The target, a bacterial type 1 glutamine amidotransferase domain-containing protein: MDLADNTGLASIASKIYENGGIVAGVCHGPAGLINIKLDNGKYLVDGKKINAFTNEEEAEVKLTQVVPFLLEDQLKSRGAKFEKSGLWQTHVVNDQRVITGQNPQSAKAVGEAILKELQK

The starting design, a 94-residue minibinder: GVEELIEILKERVEKYNAKSLIIFFPTVIRRSEDEEEAALSAITFTRDENGEVEVRPQEGVVPEDSPLHQRIIRSGHFTVEDLLAALEALRELN

Structure prediction before any mutation:
């Protein structure tokens, strides 16, 4: 069973978000966001600015087989407004307490965005 | 290390009375010397009924037949320690 389909973890994240908390992810971590639904039935990422490991970065690490689902494409299919920078560039987005970073190089920036959000 | 990052985040959640936080990141679980399993892990910071911050690792094992399994193995995974190391390495590159 695909982790993106883990309804237990998605339910935990939904409750965290609905109670005013922060949902964050870095690199491939935003795969965990794909199926999070809010109390209103909409996906968490629908209409939000989201970043994650990009299609270009997937190609660069030489996943040479055709992969039916790319993380960037999956997030877009849920209505995310995907934002990105170039290969291995730091990129972090915070939209309504959903904080996402592109790659391992973005990990520090994700941590800083979380700390900044916690101070609000 | 890992414990340090967790303590920093726990301290901030406590200080700002934030309700909770979840962080998703790719990991590899080492079962033995040469046996590894891909995971999409999370760390949750929540409050129990006494108001104490509870820090829990959450692990979602990725099935070997999932396309995500190969992506995590090939393209990007790291422990919380790797996350800390990446932060230090990025600081040095700037």
């Amino acid at each position: 069973m695909d982790l993106a389909d883990n309804t237990g973890l998605a339910s935990i994240a939904s409750k965290i978000y609905e109670n005013g908390g922060i949902v964050a992810g870095v690199c491939h971590g935003p795969a965990g966001l794909i199926n999070i639904k809010l109390d209103n039935g909409k996906y968490l990422v629908d209409g939000k600015k989201i970043n994650a490991f990009t299609n270009e970065e997937e190609a660069e690490v030489k996943l040479t087989q055709v992969v039916p689902f790319l993380l960037e494409d999956q997030l877009k299919s849920r209505g995310a407004k995907f934002e990105k920078s170039g290969l291995w560039q730091t990129h972090v987005v915070n939209d309504q307490r959903v904080i996402t970073g592109q790659n391992p190089q973005s990990a520090k920036a994700v941590g800083e965005a979380i700390l900044k959000e916690l101070q609000k | 290390g890992v414990e340090e990052l967790i303590e920093i985040l726990k301290e901030r959640v406590e200080k700002y009375n934030a309700k909770s936080l979840i962080i998703f990141f790719p990991t590899v679980i080492r079962r033995s010397e040469d046996e590894e399993e891909a995971a999409l892990s999370a760390i949750t910071f929540t409050r129990d009924e006494n108001g104490e911050v509870e820090v829990r690792p959450q692990e979602g094992v990725v099935p070997e037949d999932s396309p995500l399994h190969q992506r995590i193995i090939r393209s990007g995974h790291f422990t919380v320690e790797d996350l800390l190391a990446a932060l230090e390495a990025l600081r040095e590159l700037n």

The site is largely hydrophobic. The binder's first strand pairs with the target strand running from Ile22 to Val26, its first helix lies against target Leu115, Leu118 and Gln119, and its second helix reaches target His28, Pro104 and Ala107. All structures and binding outcomes here come from modeling, not measurement. Each variant is compared with the incumbent, the best design so far.

## Position 12

What does glutamate do in place of the binder's Arg12, which rests on target Leu115?

Result: The predicted effect is neutral, and the incumbent stays. Glutamate also touches Leu115, so the contact probably relies on the side chain's carbon stem more than its charge.

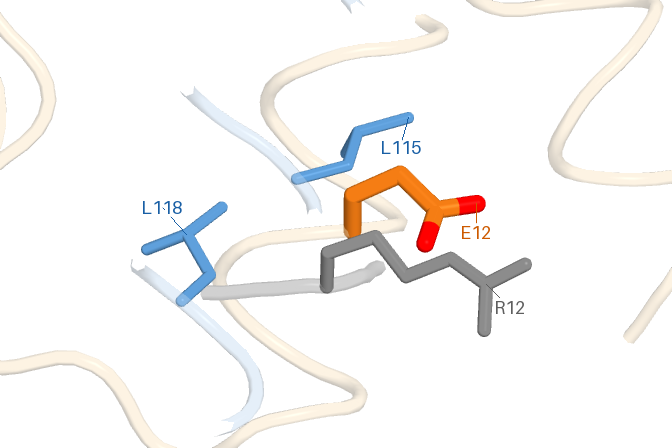
Glutamate in place of Arg12, near Leu115 and Leu118, with the old side chain gray, the new one orange and target residues blue. Dashes in these pictures mark polar contacts in a single prediction; the text goes by what most predictions agree on, which may be fewer bonds.

## Position 83

Leu83, in the second helix, only grazes target Ala107. How does isoleucine fare in its place?

Result: The calculation has no preference, so leucine remains. Isoleucine makes no lasting target contact, but there seems to have been little to lose.

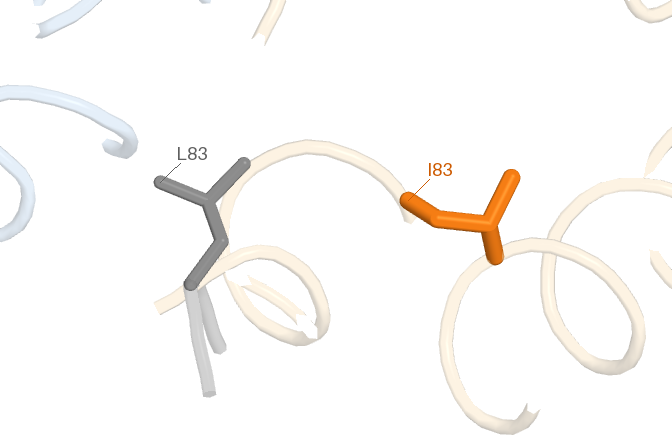
Isoleucine in place of Leu83, with the old binder overlaid on the new pose and no target residue near enough to draw.

## Position 22

Binder Ile22 pairs with the target's backbone and nestles against its Ala13, Ile16 and Val23. What about leucine in its place?

Result: No real change is expected, and isoleucine stays. Leucine loses Val23 but keeps the other contacts and the backbone hydrogen bonds, suggesting that either isomer suits this greasy spot.

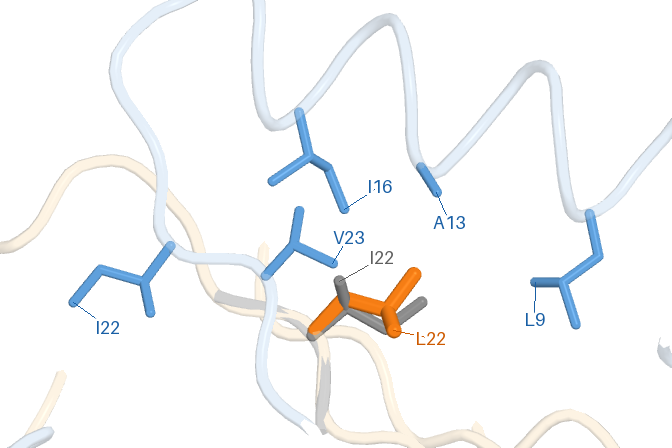
Leucine in place of Ile22, among target Leu9, Ala13, Ile16, Ile22 and Val23.

## Positions 16 and 39

Tyr16 lies on target Leu118 and Gln119, while Ala39 brushes target Leu3. What happens with methionine in place of Tyr16 and glycine in place of Ala39?

Result: The pair is computed to be neutral and is set aside. Methionine covers the same residues as tyrosine, so a ring may be unnecessary there. Glycine gives up only a marginal contact.

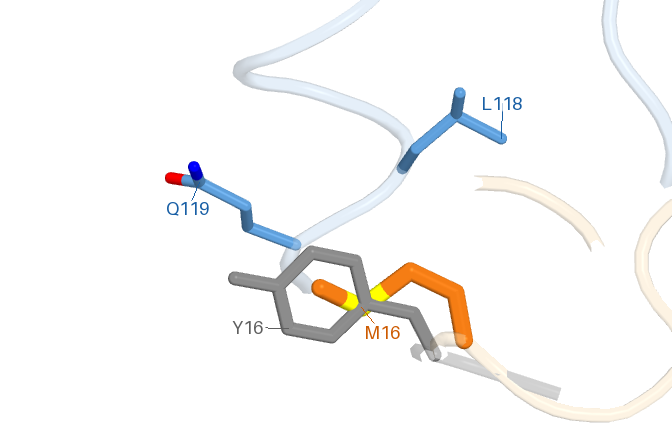
Methionine in place of Tyr16, beside target Leu118 and Gln119.

## Position 90

Leu90, late in the second helix, has no consistent contact with the target. Does histidine in its place matter?

Result: The predicted effect is positive, and this variant becomes the incumbent. His90 settles on target Leu115, and binder Tyr16 gains a hydrogen bond to target Gln119. A flat, partly polar ring plausibly suits this edge of the hydrophobic patch.

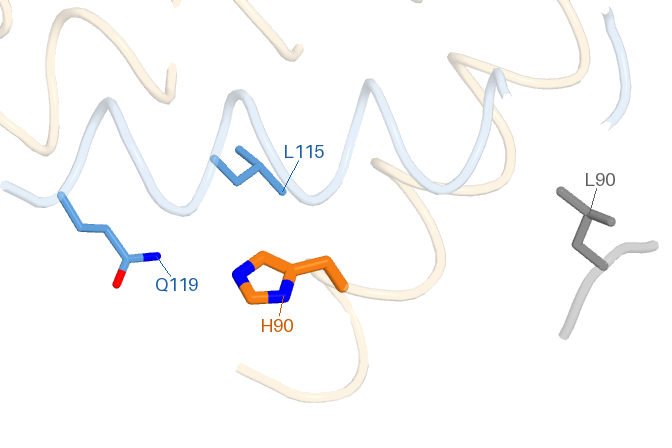
Histidine in place of Leu90, near target Leu115 and Gln119, with the old binder overlaid on the new pose.

## Position 74

Arg74 leans on target Leu63 from the second helix. What comes of methionine in its place?

Result: Predicted binding is about level, so arginine stays. Methionine holds no steady contact, which suggests the one with Leu63 contributes little.

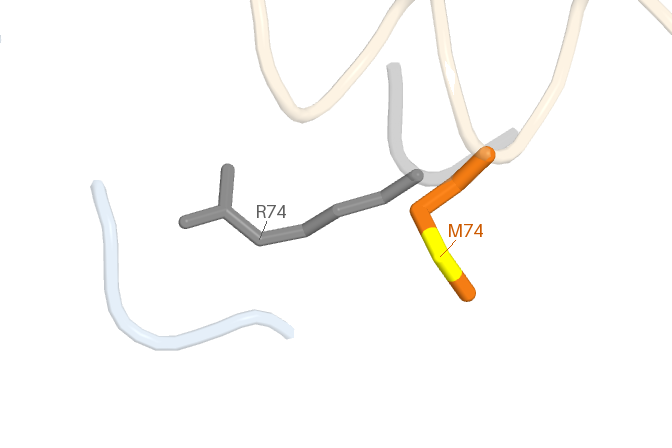
Methionine in place of Arg74, with the old binder overlaid on the new pose and no target residue within drawing range.

## Positions 75 and 82

Ser75 now just skims target Cys27, His28 and Pro104, and Asp82 sits against target Ala107. How do glutamine in place of Ser75 and asparagine in place of Asp82 fare?

Result: The calculation favors the pair, and both are kept. Gln75 packs against Cys27 and Pro104 and hydrogen-bonds to His28. Asn82 retains Ala107, adds target Lys108 and hydrogen-bonds to the backbone of Pro104. Glutamine reaches farther than serine, and asparagine can donate a hydrogen bond where aspartate normally cannot. Either or both could explain the gain.

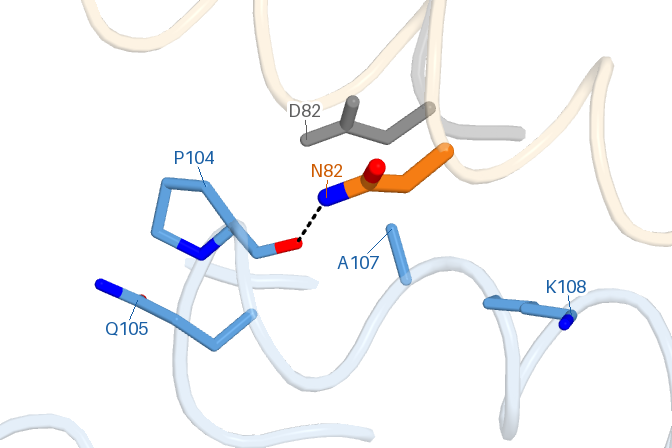
Asparagine in place of Asp82, with target Pro104, Gln105, Ala107 and Lys108.

## Position 60

Gly60, in the third strand, makes only glancing contact with target Leu3. What does phenylalanine do in its place?

Result: This swap is expected to help and joins the incumbent. The ring lies against target Asp2, Leu3, Asn6 and Leu9, probably burying surface that glycine, with no side chain, leaves uncovered.

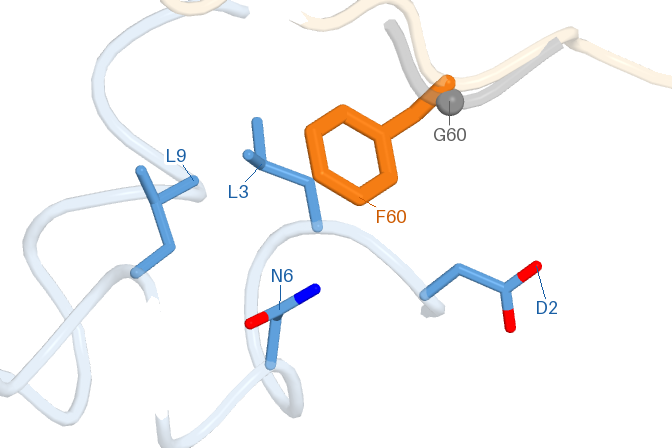
Phenylalanine in place of Gly60, with target Asp2, Leu3, Asn6 and Leu9.

## Positions 16 and 22

Tyr16 still touches target Leu118 and Gln119, and binder Ile22 meets target Leu9, Ala13, Ile16 and Val23. What follows from leucine in place of Tyr16 and tryptophan in place of Ile22?

Result: The predicted effect is strongly negative, and both are dropped. Leu16 keeps tyrosine's partners. Trp22 keeps isoleucine's and adds target Leu33, which binder Phe24 loses. Since methionine at 16 and leucine at 22 were tolerated, crowding by tryptophan is a plausible cause, though neither swap is tested alone.

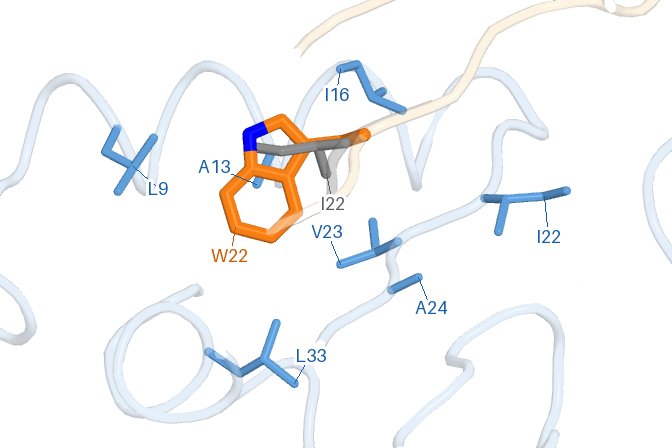
Tryptophan in place of Ile22, among target residues including Leu9, Ala13, Ile16, Val23 and Leu33.

## Position 26

Pro26, in the pairing strand, touches target Cys27. How does glutamate in its place compare?

Result: The calculation rates them alike, so proline stays. Glutamate keeps Cys27, while binder Gln75 loses that contact and its hydrogen bond to target His28. New contacts elsewhere, including binder Leu68 with His28, may compensate.

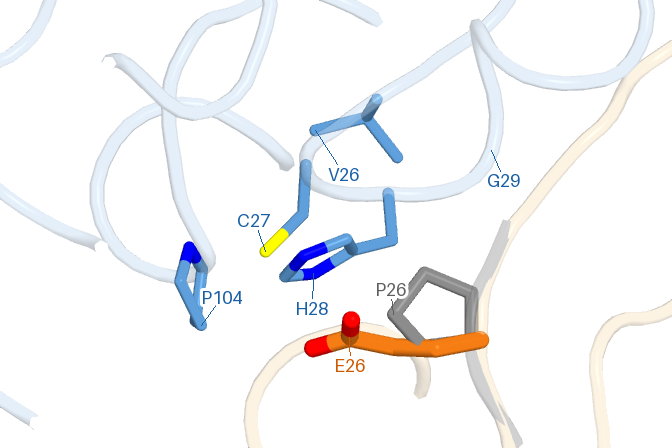
Glutamate in place of Pro26, near target Val26, Cys27, His28, Gly29 and Pro104.

## Positions 19 and 71

Lys19, in the loop before the pairing strand, touches target Leu118, and Arg71 touches target Val61. What about proline in place of Lys19 and valine in place of Arg71?

Result: The combination is computed to be favorable and becomes the incumbent. Pro19 rests on target Gly20, Val71 meets both Val61 and target Leu63, and binder His90 gains a hydrogen bond to target Gln119. Proline may stiffen the loop, and valine may suit its nonpolar neighbors better than arginine, but their shares cannot be separated.

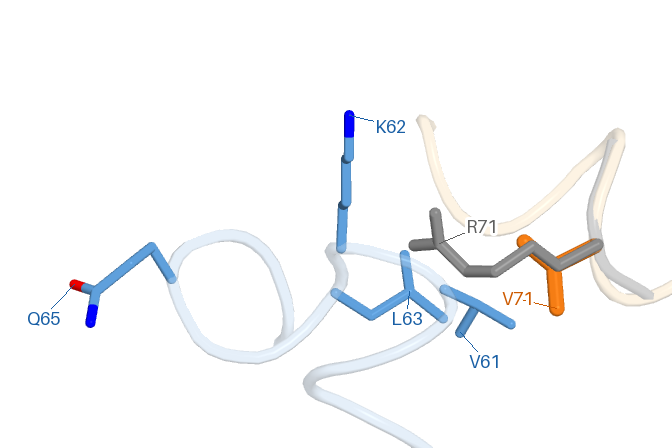
Valine in place of Arg71, near target Val61, Lys62, Leu63 and Gln65.

## Positions 33 and 72

Glu33 sits in a loop without regular target contact, while Ile72 presses on target His28. What happens with serine in place of Glu33 and tyrosine in place of Ile72?

Result: The pair is expected neither to help nor to hurt, and is not kept. Serine likewise stays off the target, and tyrosine only brushes His28, so its larger ring apparently finds little to grip.

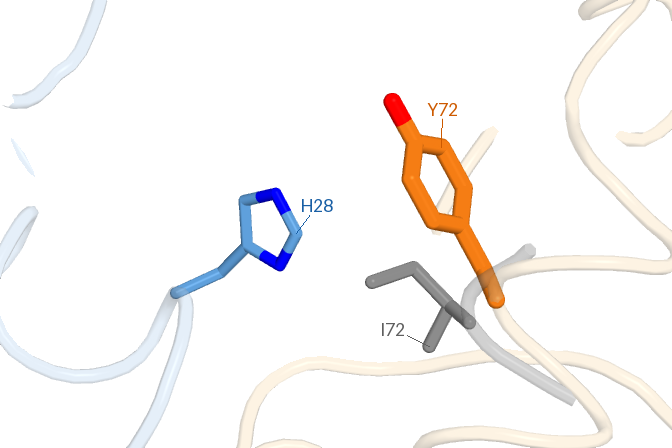
Tyrosine in place of Ile72, beside target His28.

## Positions 20 and 40

Ser20 touches target Ile16 and hydrogen-bonds to its backbone and to that of target Ile22. Leu40 rests on target Leu3. How do glycine in place of Ser20 and phenylalanine in place of Leu40 fare?

Result: The predicted effect is negligible, leaving the incumbent unchanged. Glycine loses Ile16 but keeps the backbone bond to Ile22. Phenylalanine holds Leu3 and adds target Met1 and His28. The swaps might offset each other, or both might matter little.

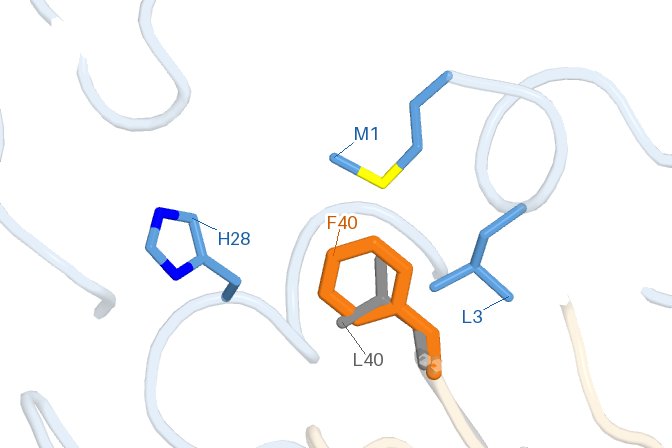
Phenylalanine in place of Leu40, with target Met1, Leu3 and His28.

## Positions 20 and 72

Ser20 contacts target Ile16 and Ile22, and Ile72 contacts target His28. What if glycine in place of Ser20 is paired with tyrosine in place of Ile72?

Result: The calculation sees little difference, so neither is adopted. Glycine again keeps its backbone bond, while tyrosine skims His28 and target Lys62. Serine's side chain looks dispensable.

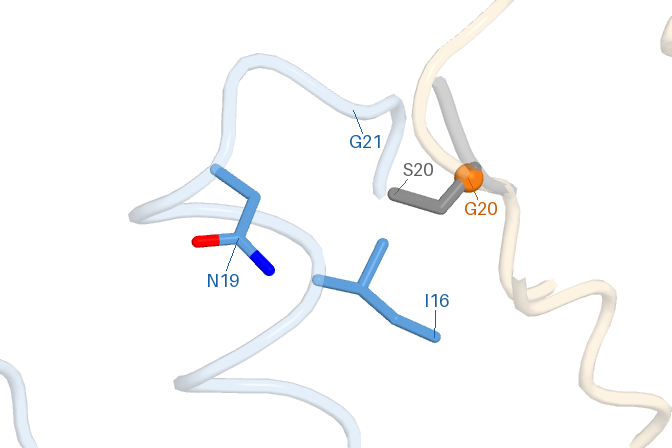
Glycine in place of Ser20, near target Ile16, Asn19 and Gly21.

## Position 40

Leu40, in the second strand, sits on target Leu3. What does phenylalanine in its place do alone?

Result: It is computed to be neutral, and leucine stays. The ring touches Leu3 and target His28 for no predicted gain, which argues against a hidden benefit in the earlier pairing with glycine.

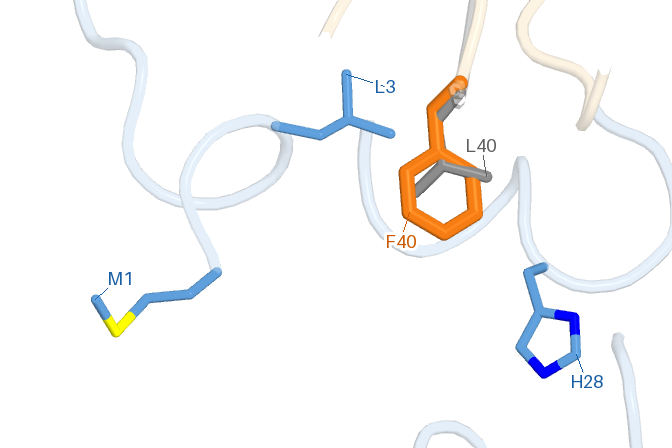
Phenylalanine alone in place of Leu40, near target Met1, Leu3 and His28.

## Positions 26 and 46

Pro26 lies against target Val26 and Cys27, and Thr46 against target Ile16. What comes of tyrosine in place of Pro26 and aspartate in place of Thr46?

Result: The calculation strongly disfavors this variant, and the incumbent stands. Tyr26 shifts to target His28, Asp46 scarcely reaches Ile16, and binder Gln75 loses its hydrogen bond to His28. That bond also vanished with glutamate at 26, without a predicted penalty, so its loss is an insufficient explanation. Tyrosine's bulk or a charge beside hydrophobic Ile16 could be responsible.

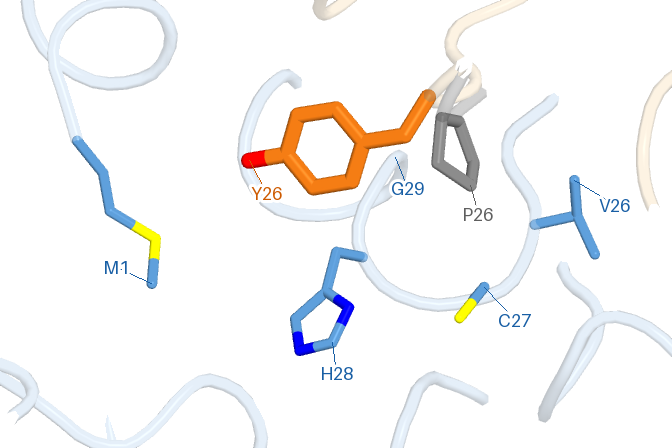
Tyrosine in place of Pro26, near target Met1, Val26, Cys27, His28 and Gly29.

## The resulting design

The overall best carries Pro19, Phe60, Val71, Gln75, Asn82 and His90. It is predicted to bind far better than the start, with a confidently modeled interface.

Its sequence: GVEELIEILKERVEKYNAPSLIIFFPTVIRRSEDEEEAALSAITFTRDENGEVEVRPQEFVVPEDSPLHQVIIRQGHFTVENLLAALEAHRELN

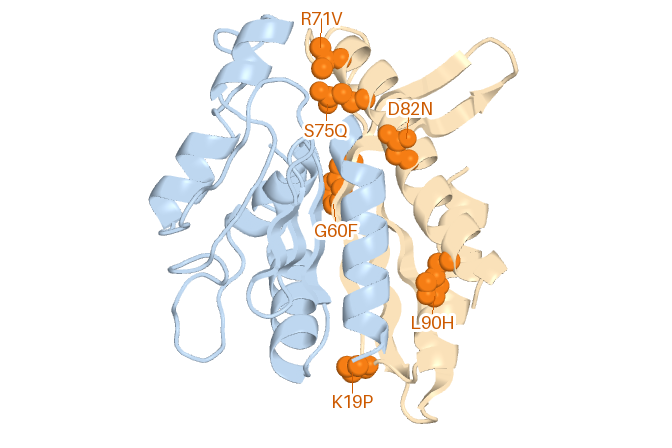
The final complex, with the target pale blue, the binder pale orange and side chains changed from the start as orange spheres.

## What this target wants

The predictions favor a binder built around strand pairing, with positions 20, 22 and 24 hydrogen-bonded to the target's backbone. A medium-sized aliphatic side chain suits 22, while Phe24, never varied, sits among target Leu9, Gly29 and Leu33.

Around that core, the two individually supported gains are phenylalanine at 60, covering target Leu3 and Leu9, and histidine at 90, against target Leu115. Two more are favored as pairs: neutral amides at 75 and 82, bonding to target His28 and the Pro104 backbone, and proline at 19 with a small hydrophobic residue at 71, facing target Val61 and Leu63.

Extra bulk at 40 or 72 brings no predicted benefit. The combinations to avoid are tryptophan at 22 with leucine at 16, and tyrosine at 26 with aspartate at 46. Both put a large ring on the pairing strand, which suggests that the models favor compact residues at 22 and 26.